A heavy and light chain Fv on a YdhG-like domain: side-chain replacements at the interface

The surface this antibody covers is a helical face of the target, with an adjoining loop. It is rich in lysine and arginine, but it also has a greasy patch and a few acidic residues. A binder here has to answer positive charge in some places and offer plain hydrophobic cover in others. The target is a YdhG-like domain-containing protein from Actinomycetota, and the binder is an antibody Fv made of a heavy and a light variable domain.

Target sequence: MSVIDHHLKKFSGAQLETLQHLRETILSIVPQAKETLSYGMPAFEIDGKVVAGFDGFKNHCSYFPHSGSVLEELEDFPEWCEVSKGTLKFPIGKKLPKTLVRKLISVRRRQITEKQKGRSSVKPKK

Starting design, heavy chain then light chain: VH: EVQLVESGGGLVQPGGSLRLSCAASGFIFDLSSFSWVRQAPGKGLEWVSLITVDGETYYADSVKGRFIISRDNSKNTLYLQMNSLRAEDTAVYYCARVSLRDDFGVWGQGTTVTVSS VL: DIQLTQSPSFLSASVGDRVTITCRASQGISDSLAWYQQKPGKAPKLLIYGASTLQSGVPSRFSGSGSGTEFKLTISSLQPEDFATYYCQQVYNPDTYTFGQGTRLEIK

Modelled complex:
């Protein structure tokens, strides 16, 4: 039983189904990720860096990109999404599109890679 | 103006090969996923293939093993390599940009592939 | 694969009529359905996404409804430019998108 399995025991019904679907979506995109907790909330880690996170709340679910800028750079979210700095809120019973989740993870991973390249003297190809 | 333009269609014999191109402009190509959709004469739309923003590829069963989707981010171009072509591959081929909602909001005008002896 | 079945396959109607096209999915797909309009010789055009949300620039006479396994596209008062073929598409499983077989709407 993973730490996320244990964390999700406090949810039930439609909210649990919504959260499990998002978890499965993330794992289908990054099957190599380690399930963990970050700030007490479900998270997915690759090489010591968190690439995605989520949790459930009283009246909604949230996706956490773990990047302060990624949500501000994207457009064309589903109408029912509520975007703020660091948080993508969505209703219980709504499925985040896989293309959106993939895009959020891809941008976050590029940011991680660029920071690692910035610590070396090698610049990415322009 | 957001635009997709297909090219490379033509007449080819069964068993032959053809490469389609889809040139994109007016948006950031590297941040988008793309799909090919085909339509046989007088028939409906059939999804063919998807390439994601991170380069993962997916295919309809009818083309798996014969068609290869690819992208060149430096040229803002999507490709479909079609091998071992059959008469039933005769269709207009559209490229489409996959939105963050997974619908297809932007389409090219299509390029025609005819597979005939 | 998720199969989509449209009904009717063919519909004849007059300008000003109200028409409804149904799309049924072989399994539940929540609201992960899009509708497209296609005119002869042209690429499809997105009309509705998320089962019920109009794409920007689409006339308000078009509406979508449904969730789960049954969805409807309604045109409240047909205009001459609405005679076309309409397709539903499931986007629930994006790794294997599927379309309905289409509904051709013609002038009576």
């Amino acid at each position: 039983m993973s730490v996320i399995d244990h964390h999700l025991k406090k949810f039930s019904g439609a909210q649990l189904e919504t959260l499990q679907h998002l978890r499965e979506t993330i794992l289908s995109i990054v099957p190599q990720a380690k399930e963990t907790l970050s700030y007490g909330m479900p998270a997915f880690e690759i090489d010591g860096k968190v690439v995605a996170g989520f949790d459930g709340f009283k009246n909604h679910c949230s996706y956490f990109p773990h990047s302060g800028s990624v949500l501000e750079e994207l457009e064309d979210f589903p109408e029912w999404c509520e975007v703020s700095k660091g948080t993508l809120k969505f209703p219980i019973g709504k499925k985040l599109p896989k293309t959106l989740v993939r895009k959020l993870i891809s941008v976050r991973r590029r940011q991680i890679t660029e920071k690692q390249k910035g610590r070396s003297s090698v610049k990415p190809k322009k | 103006e957001v635009q997709l333009v297909e090219s490379g269609g033509g007449l080819v014999q069964p068993g032959g090969s053809l490469r389609l191109s889809c040139a994109a402009s007016g948006f950031i190509f590297d941040l988008s996923s793309f799909s090919w959709v085909r339509q046989a004469p007088g028939k409906g739309l059939e999804w063919v293939s998807l390439i994601t923003v991170d380069g993962e590829t997916y295919y309809a069963d009818s083309v798996k093993g014969r068609f290869i989707i690819s992208r060149d981010n430096s040229k803002n171009t999507l490709y479909l390599q079609m091998n071992s072509l059959r008469a039933e591959d005769t269709a207009v081929y559209y490229c489409a940009r996959v939105s963050l909602r997974d619908d297809f909001g932007v389409w090219g005008q299509g390029t025609t592939v005819t597979v005939s002896s | 694969d998720i199969q989509l079945t449209q009904s009717p396959s063919f519909l004849s109607a007059s300008v000003g009529d109200r028409v409804t096209i149904t799309c049924r999915a072989s399994q539940g797909i929540s609201d992960s359905l899009a509708w497209y309009q296609q005119k002869p010789g042209k690429a499809p055009k997105l009309l509705i996404y998320g089962a019920s949300t109009l794409q920007s620039g689409v006339p308000s006479r078009f509406s979508g409804s449904g969730s789960g396994t049954e969805f409807k596209l309604t045109i409240s008062s047909l205009q001459p430019e609405d005679f076309a073929t309409y397709y539903c598409q499931q986007v629930y499983n994006p790794d294997t998108y599927t379309f309905g077989q289409g509904t051709r709407l013609e002038i009576k």

Numbering runs sequentially along each chain as shown, not by an antibody scheme. Both the structures and the binding outcomes described here are computed predictions; none has been measured.

On the target, the helical part of the site includes K98, T99, L100, R102, K103, S106 and R110, and the loop part includes L74, F77, P78, E79, K94, K95 and P97. In the starting model, heavy L100 in CDR-H3 lies against target L74, T99, L100 and K103. Its neighbor heavy D102 hydrogen-bonds to T99 and to the backbone of K98. Heavy D54 in CDR-H2 forms a salt bridge with R102. On the light chain, D31 pairs with K94, D95 pairs with K98 and R102, and P94 rests on K98. This design is the first parent.

The first mutant is heavy R101→Y + light D31→F. Heavy R101, in CDR-H3, sits against target P78, while light D31, in CDR-L1, holds the salt bridge with K94. Computed binding goes down by a large margin, and the parent stays. The model does not place either new side chain reliably, so there are no new contacts to read. One likely factor is that phenylalanine has no negative charge to offer K94, though the two replacements cannot be separated.

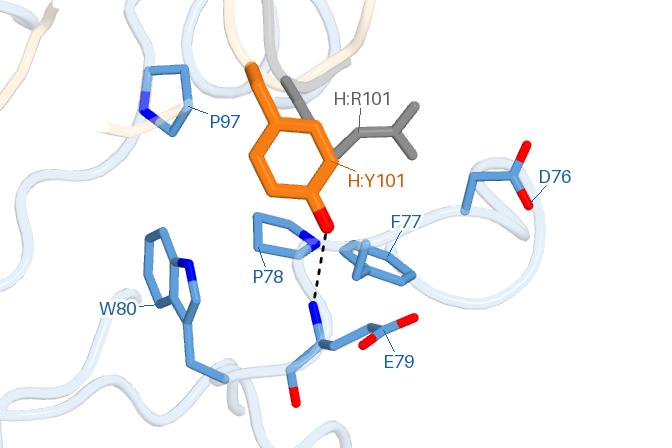
Heavy R101→Y near target F77, P78 and P97, with the old side chain in gray, the new one in orange and the target's residues in blue. These views use one predicted model apiece and draw its polar contacts as dashes; the text follows the consensus of the predictions, so the two can differ.

Another mutant combines heavy D30→S + heavy R101→S. Heavy D30, in CDR-H1, has only slight contact with target R110, and heavy R101 again covers P78. This mutant is superior by the score and becomes the new parent. Heavy S30 now makes a hydrogen bond to R110 through its backbone, and heavy S101 keeps only marginal contact with P78 and P97. Nearby, heavy V53 gains a backbone hydrogen bond to R110, heavy D54 a hydrogen bond to S106, and heavy V98 a contact with T99. In exchange, heavy D54 no longer lies against R102, and heavy L100 leaves T99. The added polar contacts are a plausible reason for the gain, but the model does not divide it between the two replacements.

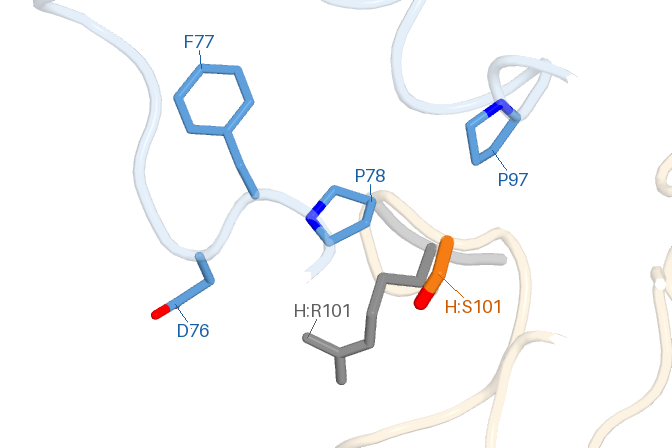
Heavy R101→S beside target F77, P78 and P97.

Light D95→Y + light Y97→N changes two positions in CDR-L3. In the parent, light D95 bridges K98 and R102, while light Y97 only grazes T99. The calculation strongly disfavors the pair, and the parent is kept. Light Y95 still lies over K98 and R102 and hydrogen-bonds to R102, but light N97 has no lasting contact. Heavy D54 and heavy E56 both form salt bridges with R102, while the hydrogen bonds from heavy S30 and heavy V53 to R110, and from heavy D54 to S106, disappear. Tyrosine replaces the contact area but not the negative charge, which probably matters between two basic residues.

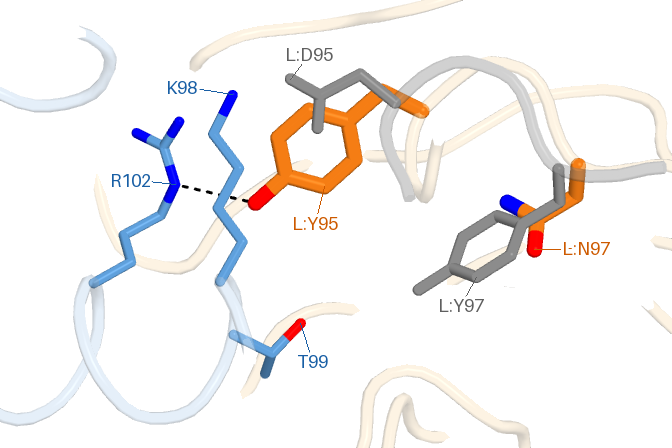
Light D95→Y and light Y97→N near target K98, T99 and R102.

Light D31→G + light Y49→I tests the light chain's outer edge. Light D31 pairs with K94, and light Y49, a framework residue, covers P78 while its side chain hydrogen-bonds to the backbone of E79. The modelled interaction gets much weaker, so the parent does not change. Neither light G31 nor light I49 keeps a steady contact with the target. The backbone hydrogen bonds from heavy S30 and heavy V53 to R110 are also gone, as is the contact between heavy L100 and F77. The likely reason is the loss of a charge partner for K94 together with a polar group near E79; which one costs more is unknown.

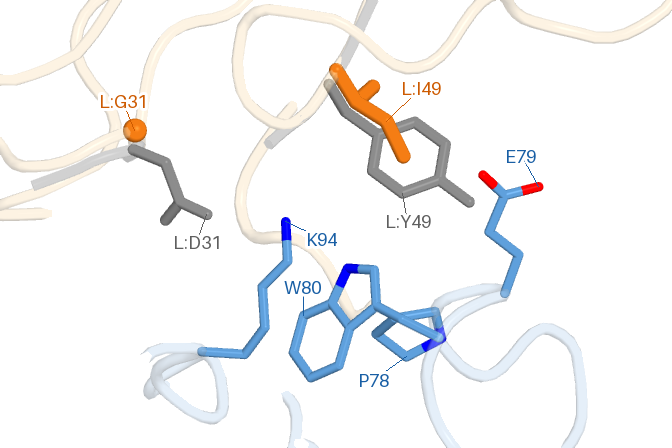
Light Y49→I and light D31→G near target P78, E79 and K94.

In heavy L100→K + light P94→G, the first replacement falls in the middle of CDR-H3, where heavy L100 covers target F77, L100 and K103. The second removes a CDR-L3 proline that rests on K98. This mutant is far inferior by the score and is not carried forward. Neither new residue has a dependable position in the model. A reasonable inference is that lysine brings a positive charge toward K103 where the parent has a hydrophobic side chain, but the glycine may contribute to the drop.

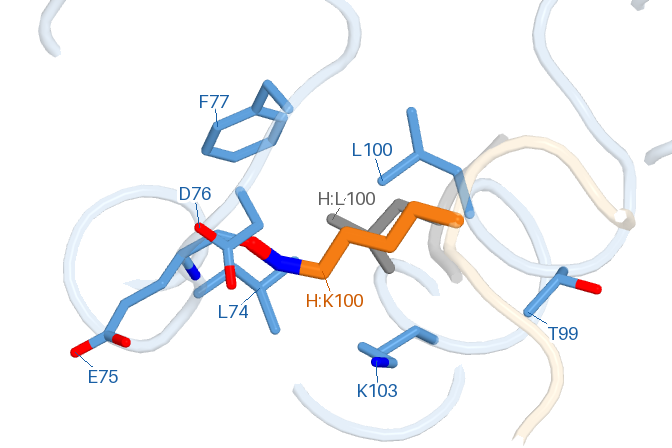
Heavy L100→K near target L74, F77, L100 and K103.

Heavy V53→L + light T96→I enlarges one side chain in CDR-H2 and changes one in CDR-L3. Heavy V53 lies against R102 and S106 and makes a backbone hydrogen bond to R110; light T96 has no steady contact with the target. Computed binding goes up, and this mutant is the new parent. Heavy L53 covers K103 as well as R102 and S106, although the hydrogen bond to R110 is no longer present. Light I96 remains without a steady target contact. The larger hydrophobic side chain at heavy 53 is the likelier source of the gain, but an indirect effect of light I96 cannot be excluded.

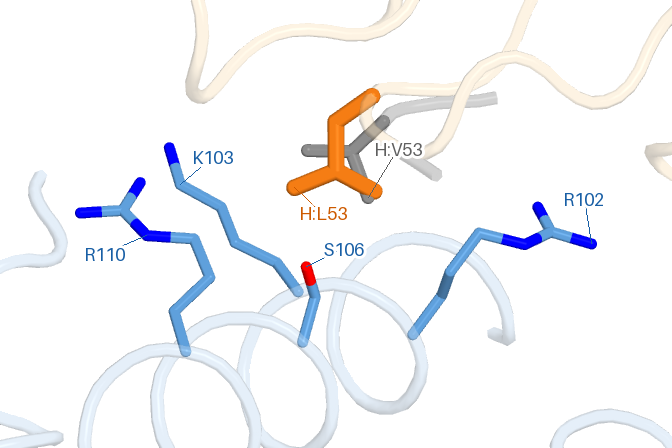
Heavy V53→L against target R102, K103, S106 and R110.

Heavy S101→I + heavy D102→L makes the tip of CDR-H3 greasier. In the parent, heavy S101 is only marginally in contact with P78 and P97. Heavy D102 does much more: it lies against P97 and T99, and its side chain hydrogen-bonds to T99 and to the backbone of K98 and T99. The double replacement is computed to be very unfavorable, and the parent stands. The model gives no trustworthy position for either new side chain. Leucine cannot form the hydrogen bonds that aspartate makes, which is the probable reason, although heavy I101 may add to the damage.

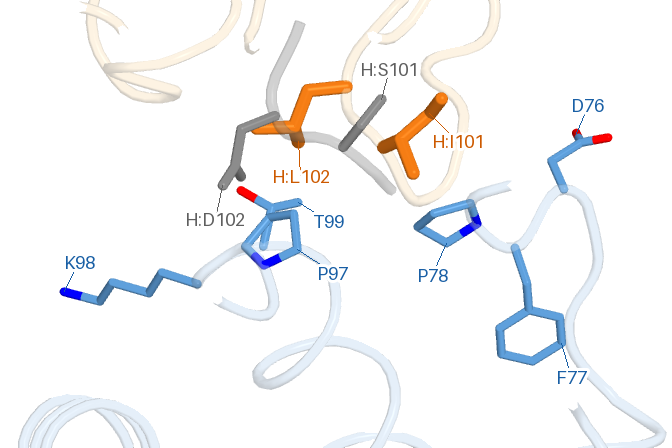
Heavy D102→L and heavy S101→I near target P78, P97, K98 and T99.

Heavy L53→M + heavy L100→Y keeps both positions hydrophobic in part but changes their shape. Heavy L53 covers R102, K103 and S106. Heavy L100 lies against target L74, L100 and K103, with a backbone-to-backbone hydrogen bond to target L100. The calculation disfavors this mutant heavily, and the parent is retained. Heavy M53 keeps all three contacts and regains a backbone hydrogen bond to R110. Heavy Y100, by contrast, shifts to D76, F77 and P78. Heavy D102 loses its contact with P97, light D31 its salt bridge with K94, and light T53 its contact with E79. Because heavy M53 stays in place, the bulkier, more polar tyrosine is the more likely cause.

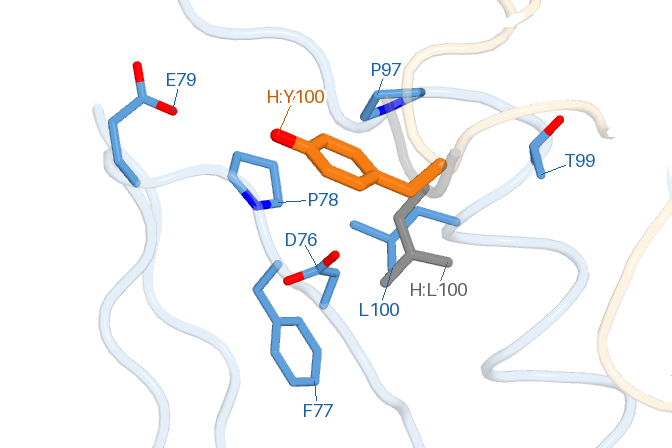
Heavy L100→Y near target D76, F77, P78 and L100.

Heavy S99→G + light P94→G removes two small side chains from the third CDRs. Heavy S99 has slight contact with T99, and light P94 rests on K98. The modelled interaction gets weaker, and the parent remains. Heavy G99 keeps its slight contact with T99, while light G94 is only marginally near K98 and R102; heavy D102 also loses its contact with P97. Glycine has no side chain to cover K98, which may explain part of the decline.

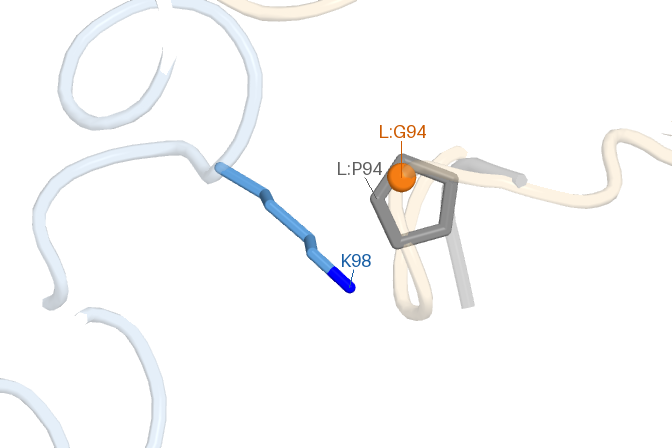
Light P94→G beside target K98.

Heavy Y58→M + light D95→L pairs a CDR-H2 position with the CDR-L3 aspartate. Heavy Y58 sits at the margin of R102, and light D95 forms salt bridges with K98 and R102. By the score this mutant is far inferior, and it is set aside. Heavy M58 has no steady contact, and light L95 is only loosely near the two basic residues, even though heavy L31 now lies against K103. The likely reason is again the missing negative charge at light 95, with any cost from heavy M58 unresolved.

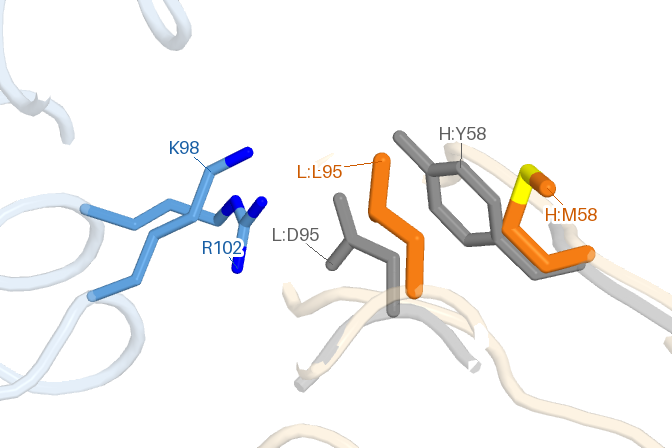
Light D95→L and heavy Y58→M near target K98 and R102.

Light S30→G + light Y92→H changes two residues that face K95, one in CDR-L1 and one in CDR-L3. Light S30 lies against K95, while light Y92 only brushes it. Computed binding is essentially unchanged, and the parent is kept. Light G30 loses its contact, and light H92 still has just a slight one. These contacts with K95 therefore seem to contribute little, unless the two replacements offset each other.

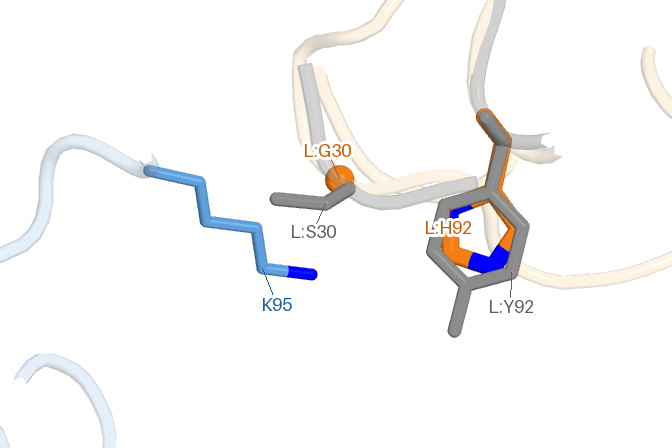
Light Y92→H and light S30→G around target K95.

Heavy E56→L + light P94→A again touches the region around K98 and R102. Heavy E56, in CDR-H2, is at the edge of R102, and light P94 covers K98. The mutant is computed to be unfavorable relative to the parent, which stays in place. Heavy L56 has no steady target contact, light A94 still rests on K98, and heavy L31 gains a contact with K103. Losing a negative charge near R102 may contribute, but the smaller side chain at light 94 may matter too.

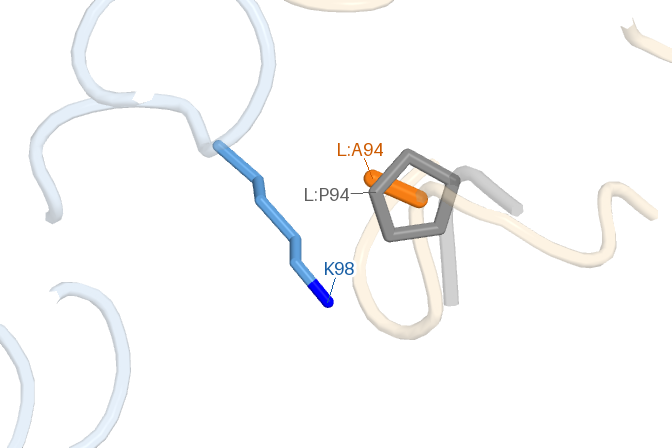
Light P94→A beside target K98.

Heavy L31→V + heavy S101→D alters CDR-H1 and the tip of CDR-H3. Heavy L31 makes a backbone hydrogen bond to K103, and heavy S101 has marginal contact with P78 and P97. Computed binding goes down sharply, so this mutant is not adopted. Heavy V31 lies against K103 but without that hydrogen bond, heavy D101 sits against P78, and light T53 loses its contact with E79. These changes do not account for so large a drop.

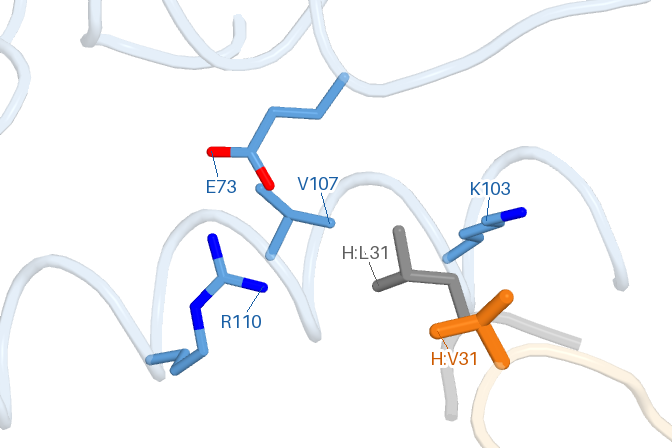
Heavy L31→V near target K103, V107 and R110.

Heavy Y58→D + light S30→R introduces one negative and one positive charge. Heavy Y58 is at the margin of R102, and light S30 lies against K95. The calculation disfavors the combination, and the parent is unchanged. Heavy D58 has no steady contact, while light R30 reaches H21, resting on it and hydrogen-bonding to it. Heavy L31 now lies against K103, and heavy D54 forms a salt bridge with R102. However, heavy D54 loses its hydrogen bond to S106, heavy L53 its contact with S106, and light D95 its salt bridge with R102. Arginine's positive charge may suit this lysine-rich edge poorly, though heavy D58 may share the cost.

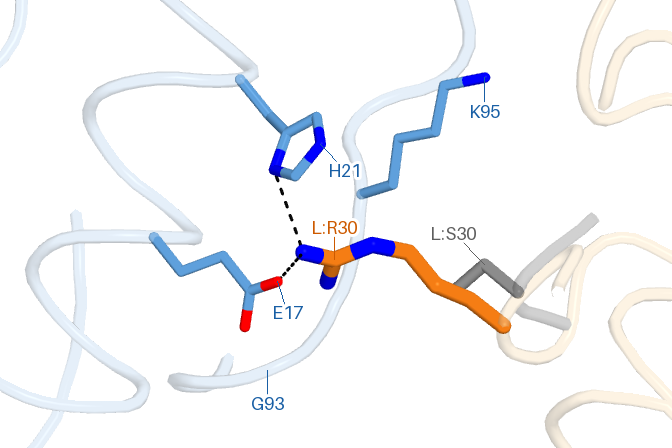
Light S30→R near target H21 and K95.

The best design overall is the heavy V53→L + light T96→I mutant, which also carries heavy D30→S and heavy R101→S. It is predicted to bind better than the starting design.

Final design, heavy chain then light chain: VH: EVQLVESGGGLVQPGGSLRLSCAASGFIFSLSSFSWVRQAPGKGLEWVSLITLDGETYYADSVKGRFIISRDNSKNTLYLQMNSLRAEDTAVYYCARVSLSDDFGVWGQGTTVTVSS VL: DIQLTQSPSFLSASVGDRVTITCRASQGISDSLAWYQQKPGKAPKLLIYGASTLQSGVPSRFSGSGSGTEFKLTISSLQPEDFATYYCQQVYNPDIYTFGQGTRLEIK

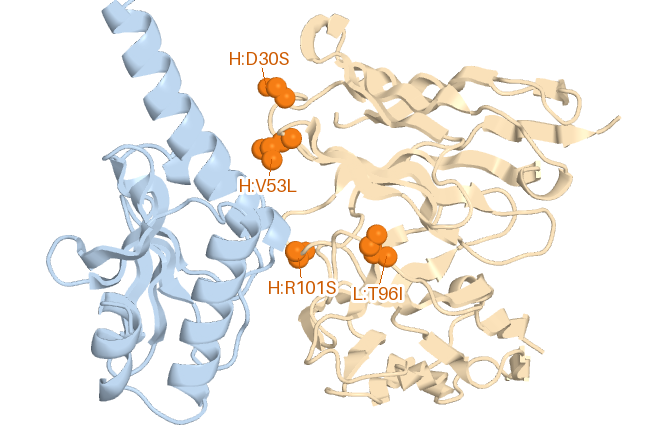
The whole final complex, with the target in pale blue, the binder in pale orange, and the side chains that differ from the start as orange spheres.

For this target, the predictions favor a binder that matches charge on the light chain and fits hydrophobic side chains on the heavy chain. Light 95 should stay aspartate: both tyrosine and leucine come with large predicted losses, and neither supplies a negative charge to K98 and R102. Light D31, facing K94, looks similar, but each of its replacements is paired with another change. Light Y49 also deserves to be kept, with the same doubt.

In CDR-H3, leucine is preferred at heavy 100, where lysine and tyrosine both accompany large drops, and aspartate at heavy 102 supplies hydrogen bonds that leucine cannot. At heavy 101, serine appears in the favored designs, while tyrosine, isoleucine and aspartate all appear in much poorer ones, always with a partner. A small, polar residue is the cautious choice there. At heavy 53, leucine covers R102, K103 and S106 well; methionine keeps those contacts, but its own effect is not isolated.

Proline is the safer choice at light 94, since every mutant with glycine or alanine there is predicted to be worse, again never alone. Light 30 and light 92 seem more tolerant, although arginine at light 30 is best avoided. Above all, the predictions advise against removing the aspartates that meet K98, R102 and T99, and against placing a charged or bulkier polar side chain where heavy L100 sits.